# Substitutions in a minibinder against a DUF4440 domain-containing protein

A tryptophan on an arginine-rich loop was the most distinctive residue of the site on this target, a DUF4440 domain-containing protein. Its partner was a helical minibinder of 69 residues. Every structure, gain, loss and neutral effect described here was computed rather than measured.

Target sequence: MPTSDDEITQLFRRFMQAWTDNDAVAFGACFTPDADYVSYDGTRATGRQALQDNHDRLFRGVLAGSALVGDLESVRHISEDVAVLHGTASVLMPWRSRLPGRRLSRQTLTLVRTGQGWRITALHNGRVRPVTIPDPGAFPSRMSHAMSRAGRRLGMGRGRRAQDGSGAPETTPATATAATPRRDAAL

Starting binder sequence: MDLEDVTTDEEAVHEIMDKGIDAVFFGEGEGFREAIAYFSPEVVREAMERLKKHMDPEQLDQLYRSARR

In silico complex, binder last:
């Protein structure tokens, strides 16, 4: 008789294989009917049908022929019928043999045991991106505002062209702009 | 992979395609703009033709907007 850990491992493999088969119905079948699916950009699909329809559209278009590659990292049992899985499952396009480094995604899956076996009831997908550690000495008194009446705009042209009159010198943290939300919920 | 590590036209095409997917699917257009500026016009045209097979009109519009930044 398979153990709960064996069943959960097989569920994760079915989840990965359904994507690699580009089979949205098999992919959706890994989830409970009321599952929540949160994409790396924070958009949420509620319910098996919604996440299935979203992935069917992606498999017919921009992600056609793509696979998931990755590893089950851990399973932790909260109760006899509830577990948390962490793993990687990252999209590999059909013209590639190896995953590009910026495609790495890590997932947290909440699993429940049902009368038909283990199923995913919540998935949260996050893209793995290093962050720059902030300078601990940067206090507002230098850079803000409050009492400093420094009406002049600081021209920090690094990272952008401040040639126009649009305040280009306010150099933004480049990493923050890369997190633009997307409308389609997908991995 | 740094763009200068790319050694063949076919790999350059794949690099541009991946960055185009990133621009549309992940909202990360900076890499796409760098790649289309770096590689030859012939390689860029081939990559764009292949990308059109993977994108609907709204996604293509988003891709072209990403290229203009």
């Amino acid at each position: 008789m398979p153990t709960s850990d064996d069943e959960i491992t097989q569920l994760f493999r079915r989840f990965m294989q359904a994507w690699t088969d580009n089979d949205a119905v098999a992919f959706g079948a890994c989830f409970t009917p009321d599952a929540d699916y949160v994409s790396y950009d924070g958009t949420r699909a509620t319910g098996r049908q919604a996440l299935q329809d979203n992935h069917d559209r992606l498999f017919r278009g921009v992600l056609a022929g793509s696979a998931l590659v990755g590893d089950l990292e851990s399973v932790r049992h909260i109760s006899e019928d509830v577990a948390v899985l962490h793993g990687t499952a990252s999209v590999l396009m059909p013209w590639r043999s190896r995953l590009p480094g910026r495609r790495l995604s890590r997932q947290t899956l909440t699993l429940v045991r049902t009368g038909q076996g283990w199923r995913i009831t919540a998935l949260h997908n996050g893209r793995v991106r290093p962050v720059t550690i902030p300078d601990p000495g940067a206090f507002p008194s230098r850079m803000s505002h409050a009492m400093s009446r420094a009406g002049r705009r600081l021209g920090m042209g690094r990272g952008r062209r401040a040639q126009d009159g649009s305040g280009a010198p306010e150099t933004t943290p480049a990493t923050a702009t890369a997190a633009t939300p997307r409308r389609d919920a997908a991995l | 992979m740094d763009l200068e590590d790319v050694t063949t036209d076919e790999e350059a095409v794949h690099e541009i395609m991946d960055k185009g997917i990133d621009a549309v699917f992940f909202g990360e257009g900076e890499g796409f703009r760098e790649a289309i500026a770096y590689f030859s016009p012939e390689v860029v045209r081939e990559a764009m033709e292949r990308l059109k097979k993977h994108m609907d009109p709204e996604q293509l519009d988003q891709l072209y907007r990403s290229a203009r930044r």

That tryptophan, Trp95, lay against His14, Met17, Asp18 and Ile21 of the binder's first helix, whose acidic side chains paired with target Arg96 and Arg103. Each variant was built on and compared with the reference, the best design so far, which at first was the starting binder.

## The first helix, facing target Tyr40 and Trp95

Phe26Thr, at the end of the binder's first helix, left predicted affinity about the same. The phenylalanine had rested against target Tyr40 and Arg103, with a backbone hydrogen bond to Tyr40. Threonine kept only the packing against Tyr40, but the binder shifted, pairing its Asp18 with target Arg102 instead of Arg103 and bringing its Gln59 onto target Val62. That rearrangement may have offset the losses. Phe26 stayed for the next variant.

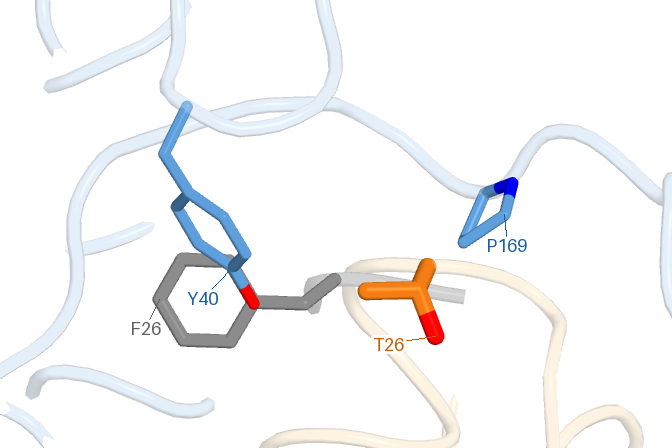
Phe26Thr, with the old side chain in gray, the new one in orange, and target Tyr40 and Pro169 in blue. The close-ups each come from a single predicted structure, whose polar contacts are dashed; some don't hold up in repeat predictions, and the text doesn't count them.

Met17Val was predicted to weaken binding and was set aside. Methionine had reached from the middle of the first helix to target Trp95, and the valine variant could not be placed reliably. A short, branched side chain probably could not follow the indole surface as a long, flexible one did.

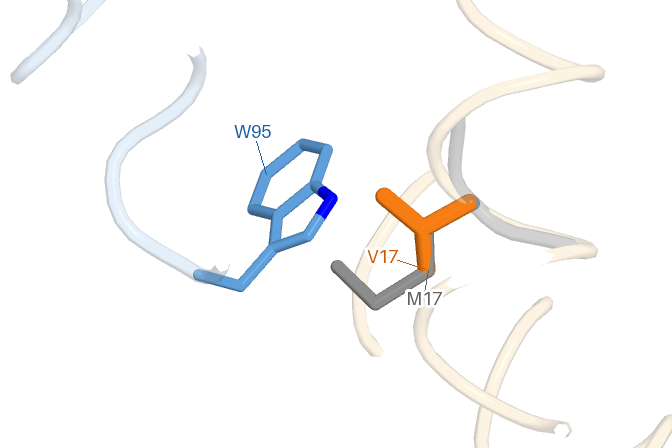
Binder Met17Val beside target Trp95.

The variant combining Phe26Ile and Met55Gln was predicted to bind far more weakly and was dropped. It had no dependable pose, having given up both the ring against target Tyr40 and a loop methionine against target Val62. Since threonine had been tolerated at position 26, a polar glutamine facing valine was a plausible cause, but the substitutions were not tested separately.

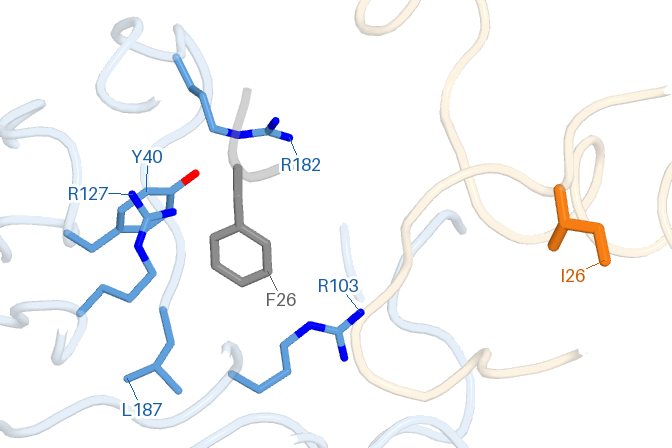
Binder Phe26Ile with target Tyr40, Arg103 and Arg127.

With Phe26Tyr, predicted affinity was higher, and this variant became the reference. Tyrosine preserved the contacts with target Tyr40 and Arg103 and also reached Arg127. An aromatic ring with a polar tip probably suited this arginine-lined edge. As the pose adjusted, binder Val24 and Gln59 met target Val62, while binder Glu11 lost its salt bridge to target Arg96.

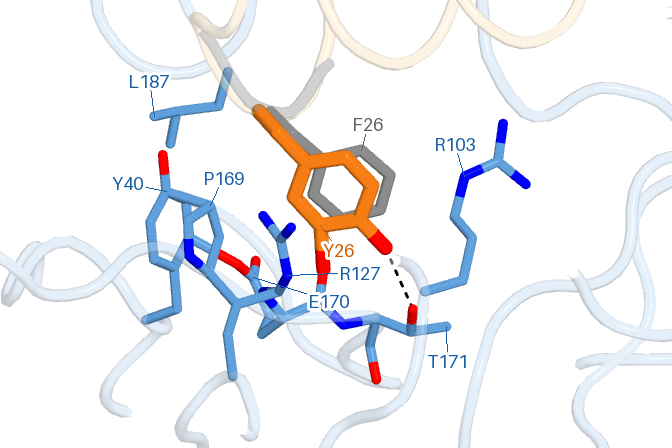
Binder Phe26Tyr among target Tyr40, Arg103 and Arg127.

Ile21Leu was predicted to weaken binding greatly and was not kept. Isoleucine had sat on the first helix among target Val62, Met93 and Trp95, whereas leucine gave no trustworthy model of the complex. The two are equal in size and differ in where they branch, so this hydrophobic patch appeared sensitive to shape.

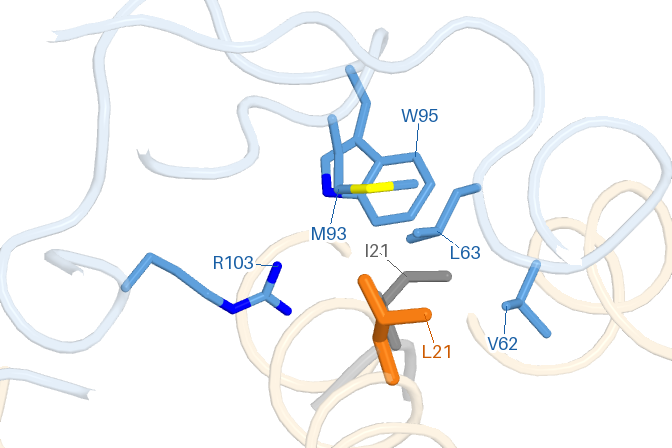
Binder Ile21Leu with target Val62, Leu63, Met93 and Trp95.

## The charged rim and the turn after the first helix

Together, Asp5Glu and Lys19Asp made little difference to predicted affinity, and neither was retained. Position 5, in the binder's opening loop, only grazed the target before and after. On the first helix, Lys19 had been close to the like charge of target Arg102, and aspartate made a salt bridge there. The lack of benefit may reflect how little an ion pair gains when water competes for both partners.

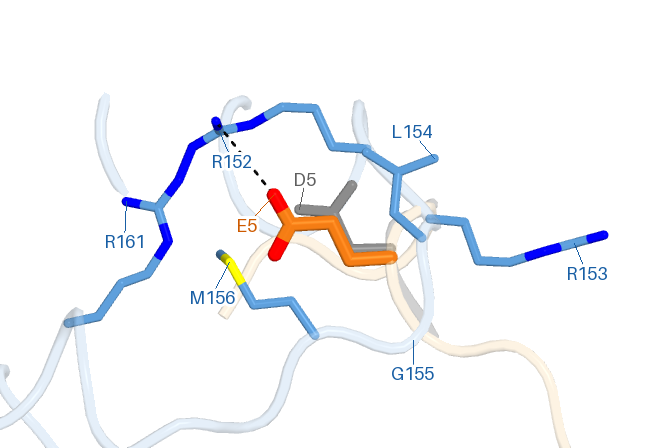
Binder Asp5Glu near target Arg152, Arg153 and Met156.

Predicted affinity was much lower for Gly27Gln with Glu34Asn, so the reference stood. Gly27, in the turn after the first helix, had only brushed target Tyr40, and Glu34 on the second helix had no consistent partner. Those contacts did not explain why the variant's placement became uncertain. The turn may have needed glycine's backbone freedom, although either substitution could have been responsible.

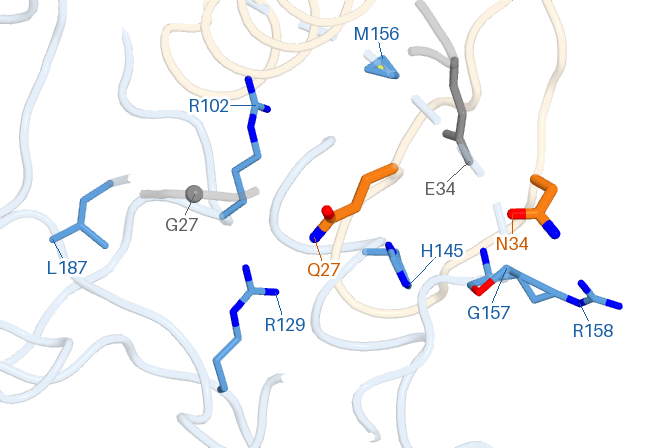
Binder Gly27Gln and Glu34Asn with target Arg102, Arg129, His145 and Arg158.

Glu11Arg, a charge reversal early in the first helix, was predicted to bind about as tightly as the reference and was not adopted. Glu11 had no stable target contact in this reference, and arginine found none. A shifted pose added contacts from binder Asp22 to target Arg102 and from binder His54 to target Gly61, without evident benefit.

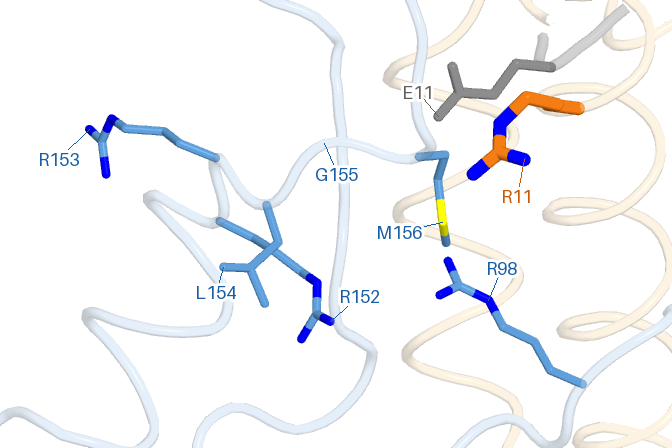
Binder Glu11Arg near target Arg98, Arg152 and Arg153.

Glu11Met also left predicted affinity essentially unchanged, and glutamate stayed. Methionine engaged nothing steadily, though the hydrogen bond from binder His54 to the backbone of target Gly61 appeared again. With acidic, basic and hydrophobic side chains faring alike, position 11 seemed to contribute little.

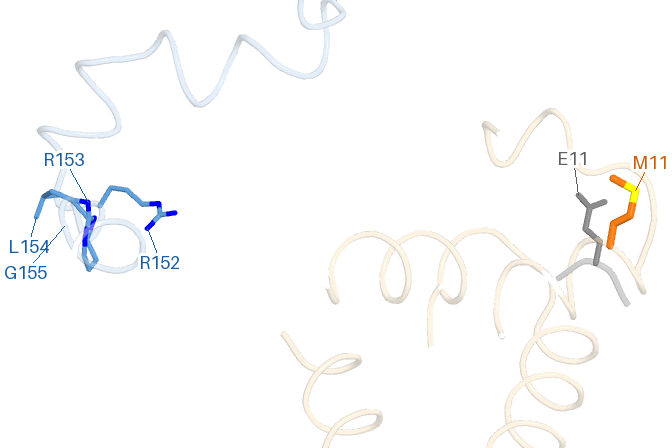
Binder Glu11Met near target Arg152, Arg153 and Leu154.

On the second helix, Glu30Lys had no appreciable effect on predicted binding and was left behind. The pose moved, but neither side chain held a contact with the target. Even against so many arginines, an added positive charge was apparently tolerated away from the contact surface.

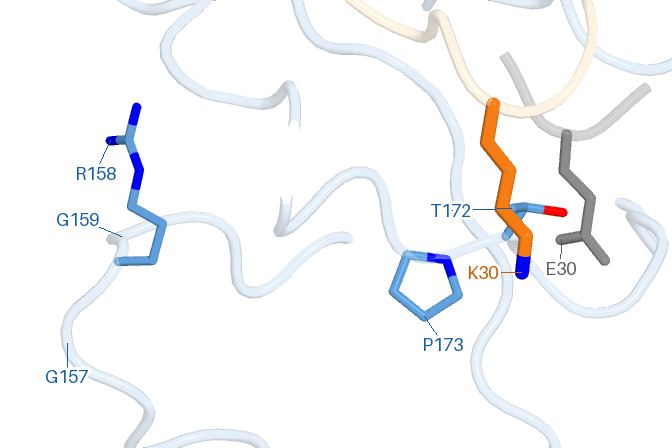
Binder Glu30Lys with target Arg158, Thr172 and Pro173.

## Around target Val62 and Arg127

Asp56Leu, in the loop between the binder's third and fourth helices, was predicted to bind far more tightly and became the reference. Aspartate had made no lasting contact, whereas leucine lay against target Arg60 and Gly61. The pose shifted, and binder His54 gained its hydrogen bond to the Gly61 backbone. That bond had also appeared in neutral variants, so the leucine's packing was the likelier explanation. An arginine's aliphatic stem and a glycine's unobstructed backbone can offer a useful surface to a nonpolar side chain.

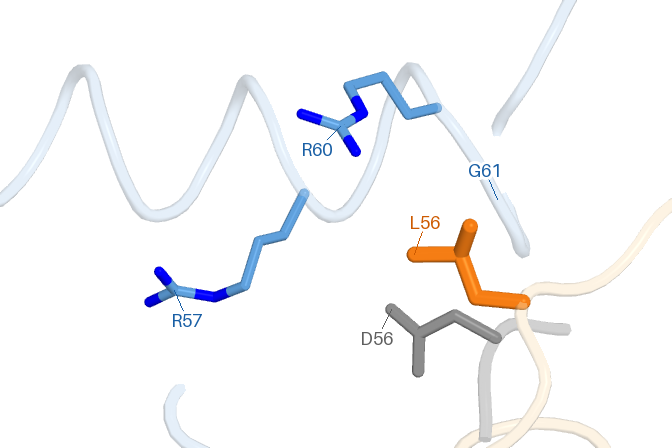
Binder Asp56Leu beside target Arg57, Arg60 and Gly61.

Shortening an acid with Glu28Asp left predicted affinity where it was, and Glu28 was kept. Both side chains formed a salt bridge from the turn after the first helix to target Arg127, suggesting that either length could deliver the charge. Binder Phe25 lost touch with target Leu187 at no apparent cost.

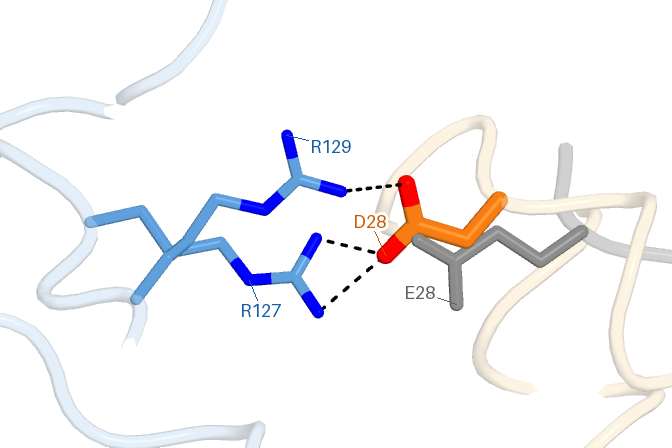
Binder Glu28Asp with target Arg127 and Arg129.

The pair Ile21Val and Phe25Tyr, both on the first helix, was predicted to strengthen binding and entered the reference. Valine retained the contacts with target Val62, Met93 and Trp95; like isoleucine and unlike leucine, it branches at the beta carbon, which may be what this patch preferred. Tyr25 stayed against target Leu58 and Leu63, gave up contacts with Arg183, Ala185 and Leu187 in the target's tail, and gained a backbone hydrogen bond to target Tyr40. Binder Asp18 also moved its packing from target Trp95 to Arg103. Neither substitution could be credited alone.

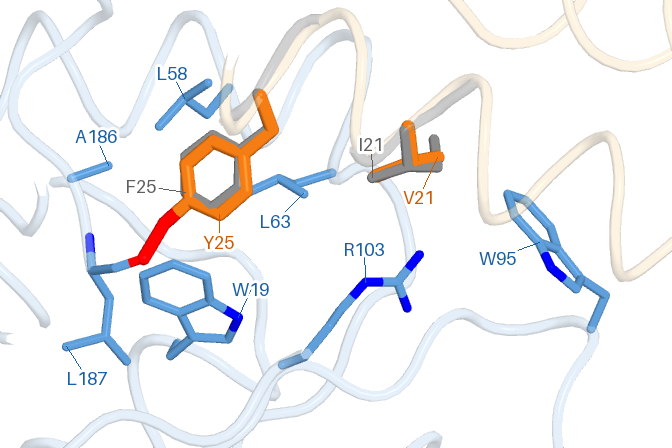
Binder Ile21Val and Phe25Tyr with target Trp19, Leu58, Leu63 and Trp95.

## The flanks of the interface

Arg65Ser, on the fourth helix, was neutral for predicted affinity and was not carried forward. Although the pose moved, neither arginine nor serine engaged the target, consistent with a position outside the interface.

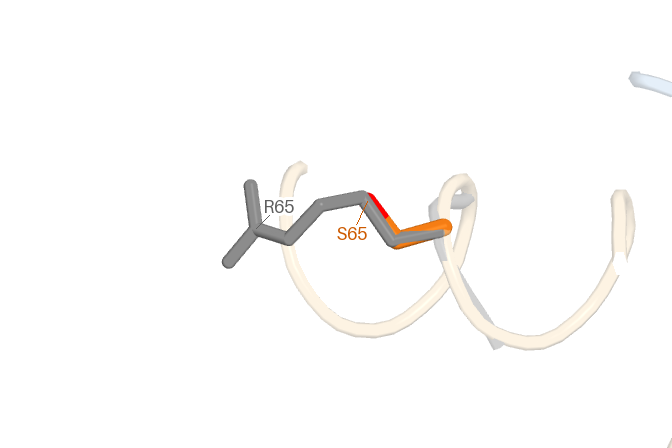
Binder Arg65Ser, with no target residue near enough to be drawn.

Gly27Tyr was predicted to bind much more weakly, and the glycine remained. It had only skimmed target Arg183 in this reference, yet with tyrosine no convincing pose emerged. Here position 27 was changed alone, and the result echoed the earlier variant containing Gly27Gln. Both fitted a turn that needed glycine's backbone angles or lacked room for a large side chain.

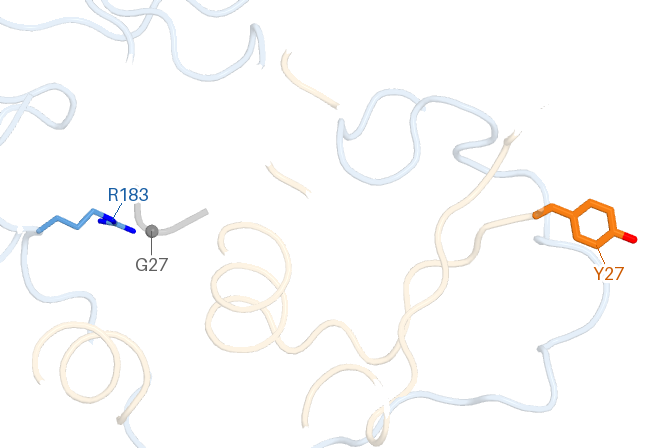
Binder Gly27Tyr beside target Arg183.

With Glu4Lys in the opening loop, predicted affinity held steady and the reference did not change. Neither residue had a regular partner on the target. In the shifted pose, binder Asp18 regained its packing against target Trp95, while binder Glu28 lost a salt bridge to target Arg129.

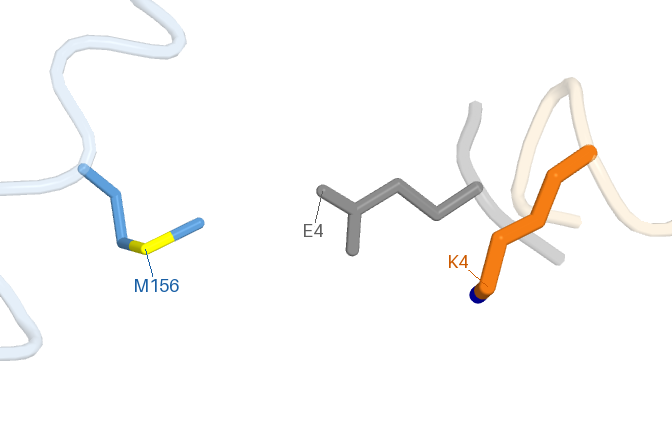
Binder Glu4Lys near target Met156.

His14Tyr was predicted neither to strengthen nor to weaken binding appreciably, so histidine stayed. Either ring leaned from the first helix against target Trp95, and the larger one apparently added little. Elsewhere, binder Asp18 lost its packing against target Arg103, and the bridge from binder Glu28 to target Arg129 was again absent.

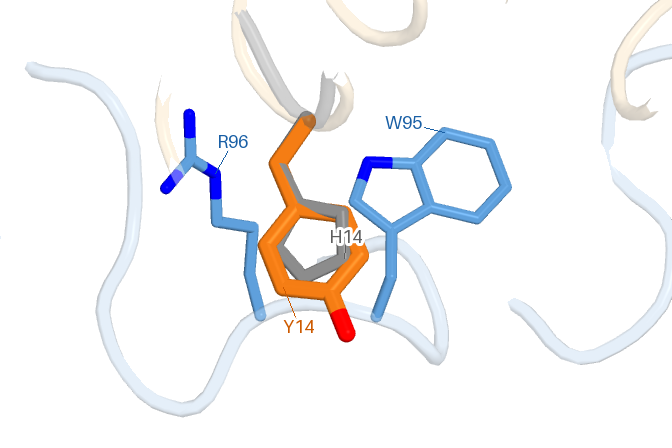
Binder His14Tyr with target Trp95 and Arg96.

Tyr38Phe, on the second helix, gave a far lower predicted affinity and was discarded. The tyrosine had no persistent contact with the target, yet removing its hydroxyl left the binder's placement unresolved. The interface contacts offered no explanation; the hydroxyl may have supported the binder's own fold.

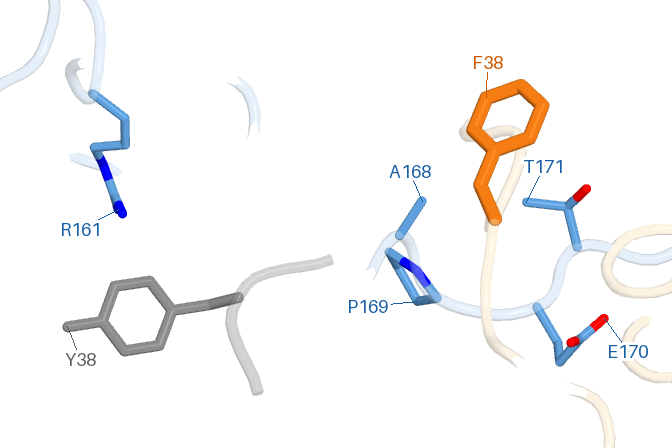
Binder Tyr38Phe with target Arg161, Pro169 and Glu170.

## The interface as a whole

The best design carried Ile21Val, Phe25Tyr, Phe26Tyr and Asp56Leu. It was predicted to bind far more tightly than the starting binder, and its interface was modelled with confidence.

Final binder sequence: MDLEDVTTDEEAVHEIMDKGVDAVYYGEGEGFREAIAYFSPEVVREAMERLKKHMLPEQLDQLYRSARR

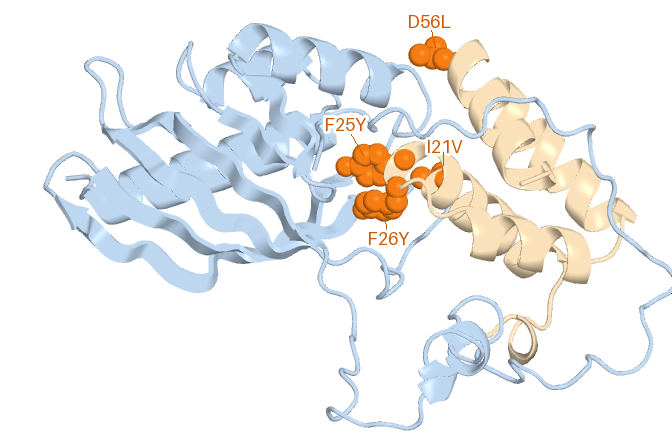
The final complex, with the target in pale blue, the binder in pale orange and the side chains that differ from the start as orange spheres.

The predictions favored a binder that covered target Trp95 with a ring at position 14, a long methionine at 17 and a beta-branched residue at 21, the last also touching target Val62 and Met93. Aromatic residues completed the helix: position 25 lay against target Leu58 and Leu63, and tyrosine was preferred at 26, spanning target Tyr40, Arg103 and Arg127. The largest predicted gain came from leucine at 56 against target Arg60 and Gly61, with binder His54, Met55 and Gln59 holding the same loop around Val62.

Around this core, binder Glu15, Asp18 and Asp22 supplied acidic partners for the target loop bearing Arg96, Arg102 and Arg103, and an acid at 28 met target Arg127. Charge changes at binder positions 4, 11, 19, 30 and 65 brought no predicted benefit. The predictions argued against valine at 17, leucine at 21, a bulky replacement for Gly27 and removal of the Tyr38 hydroxyl, and, less certainly, against a polar residue in place of Met55.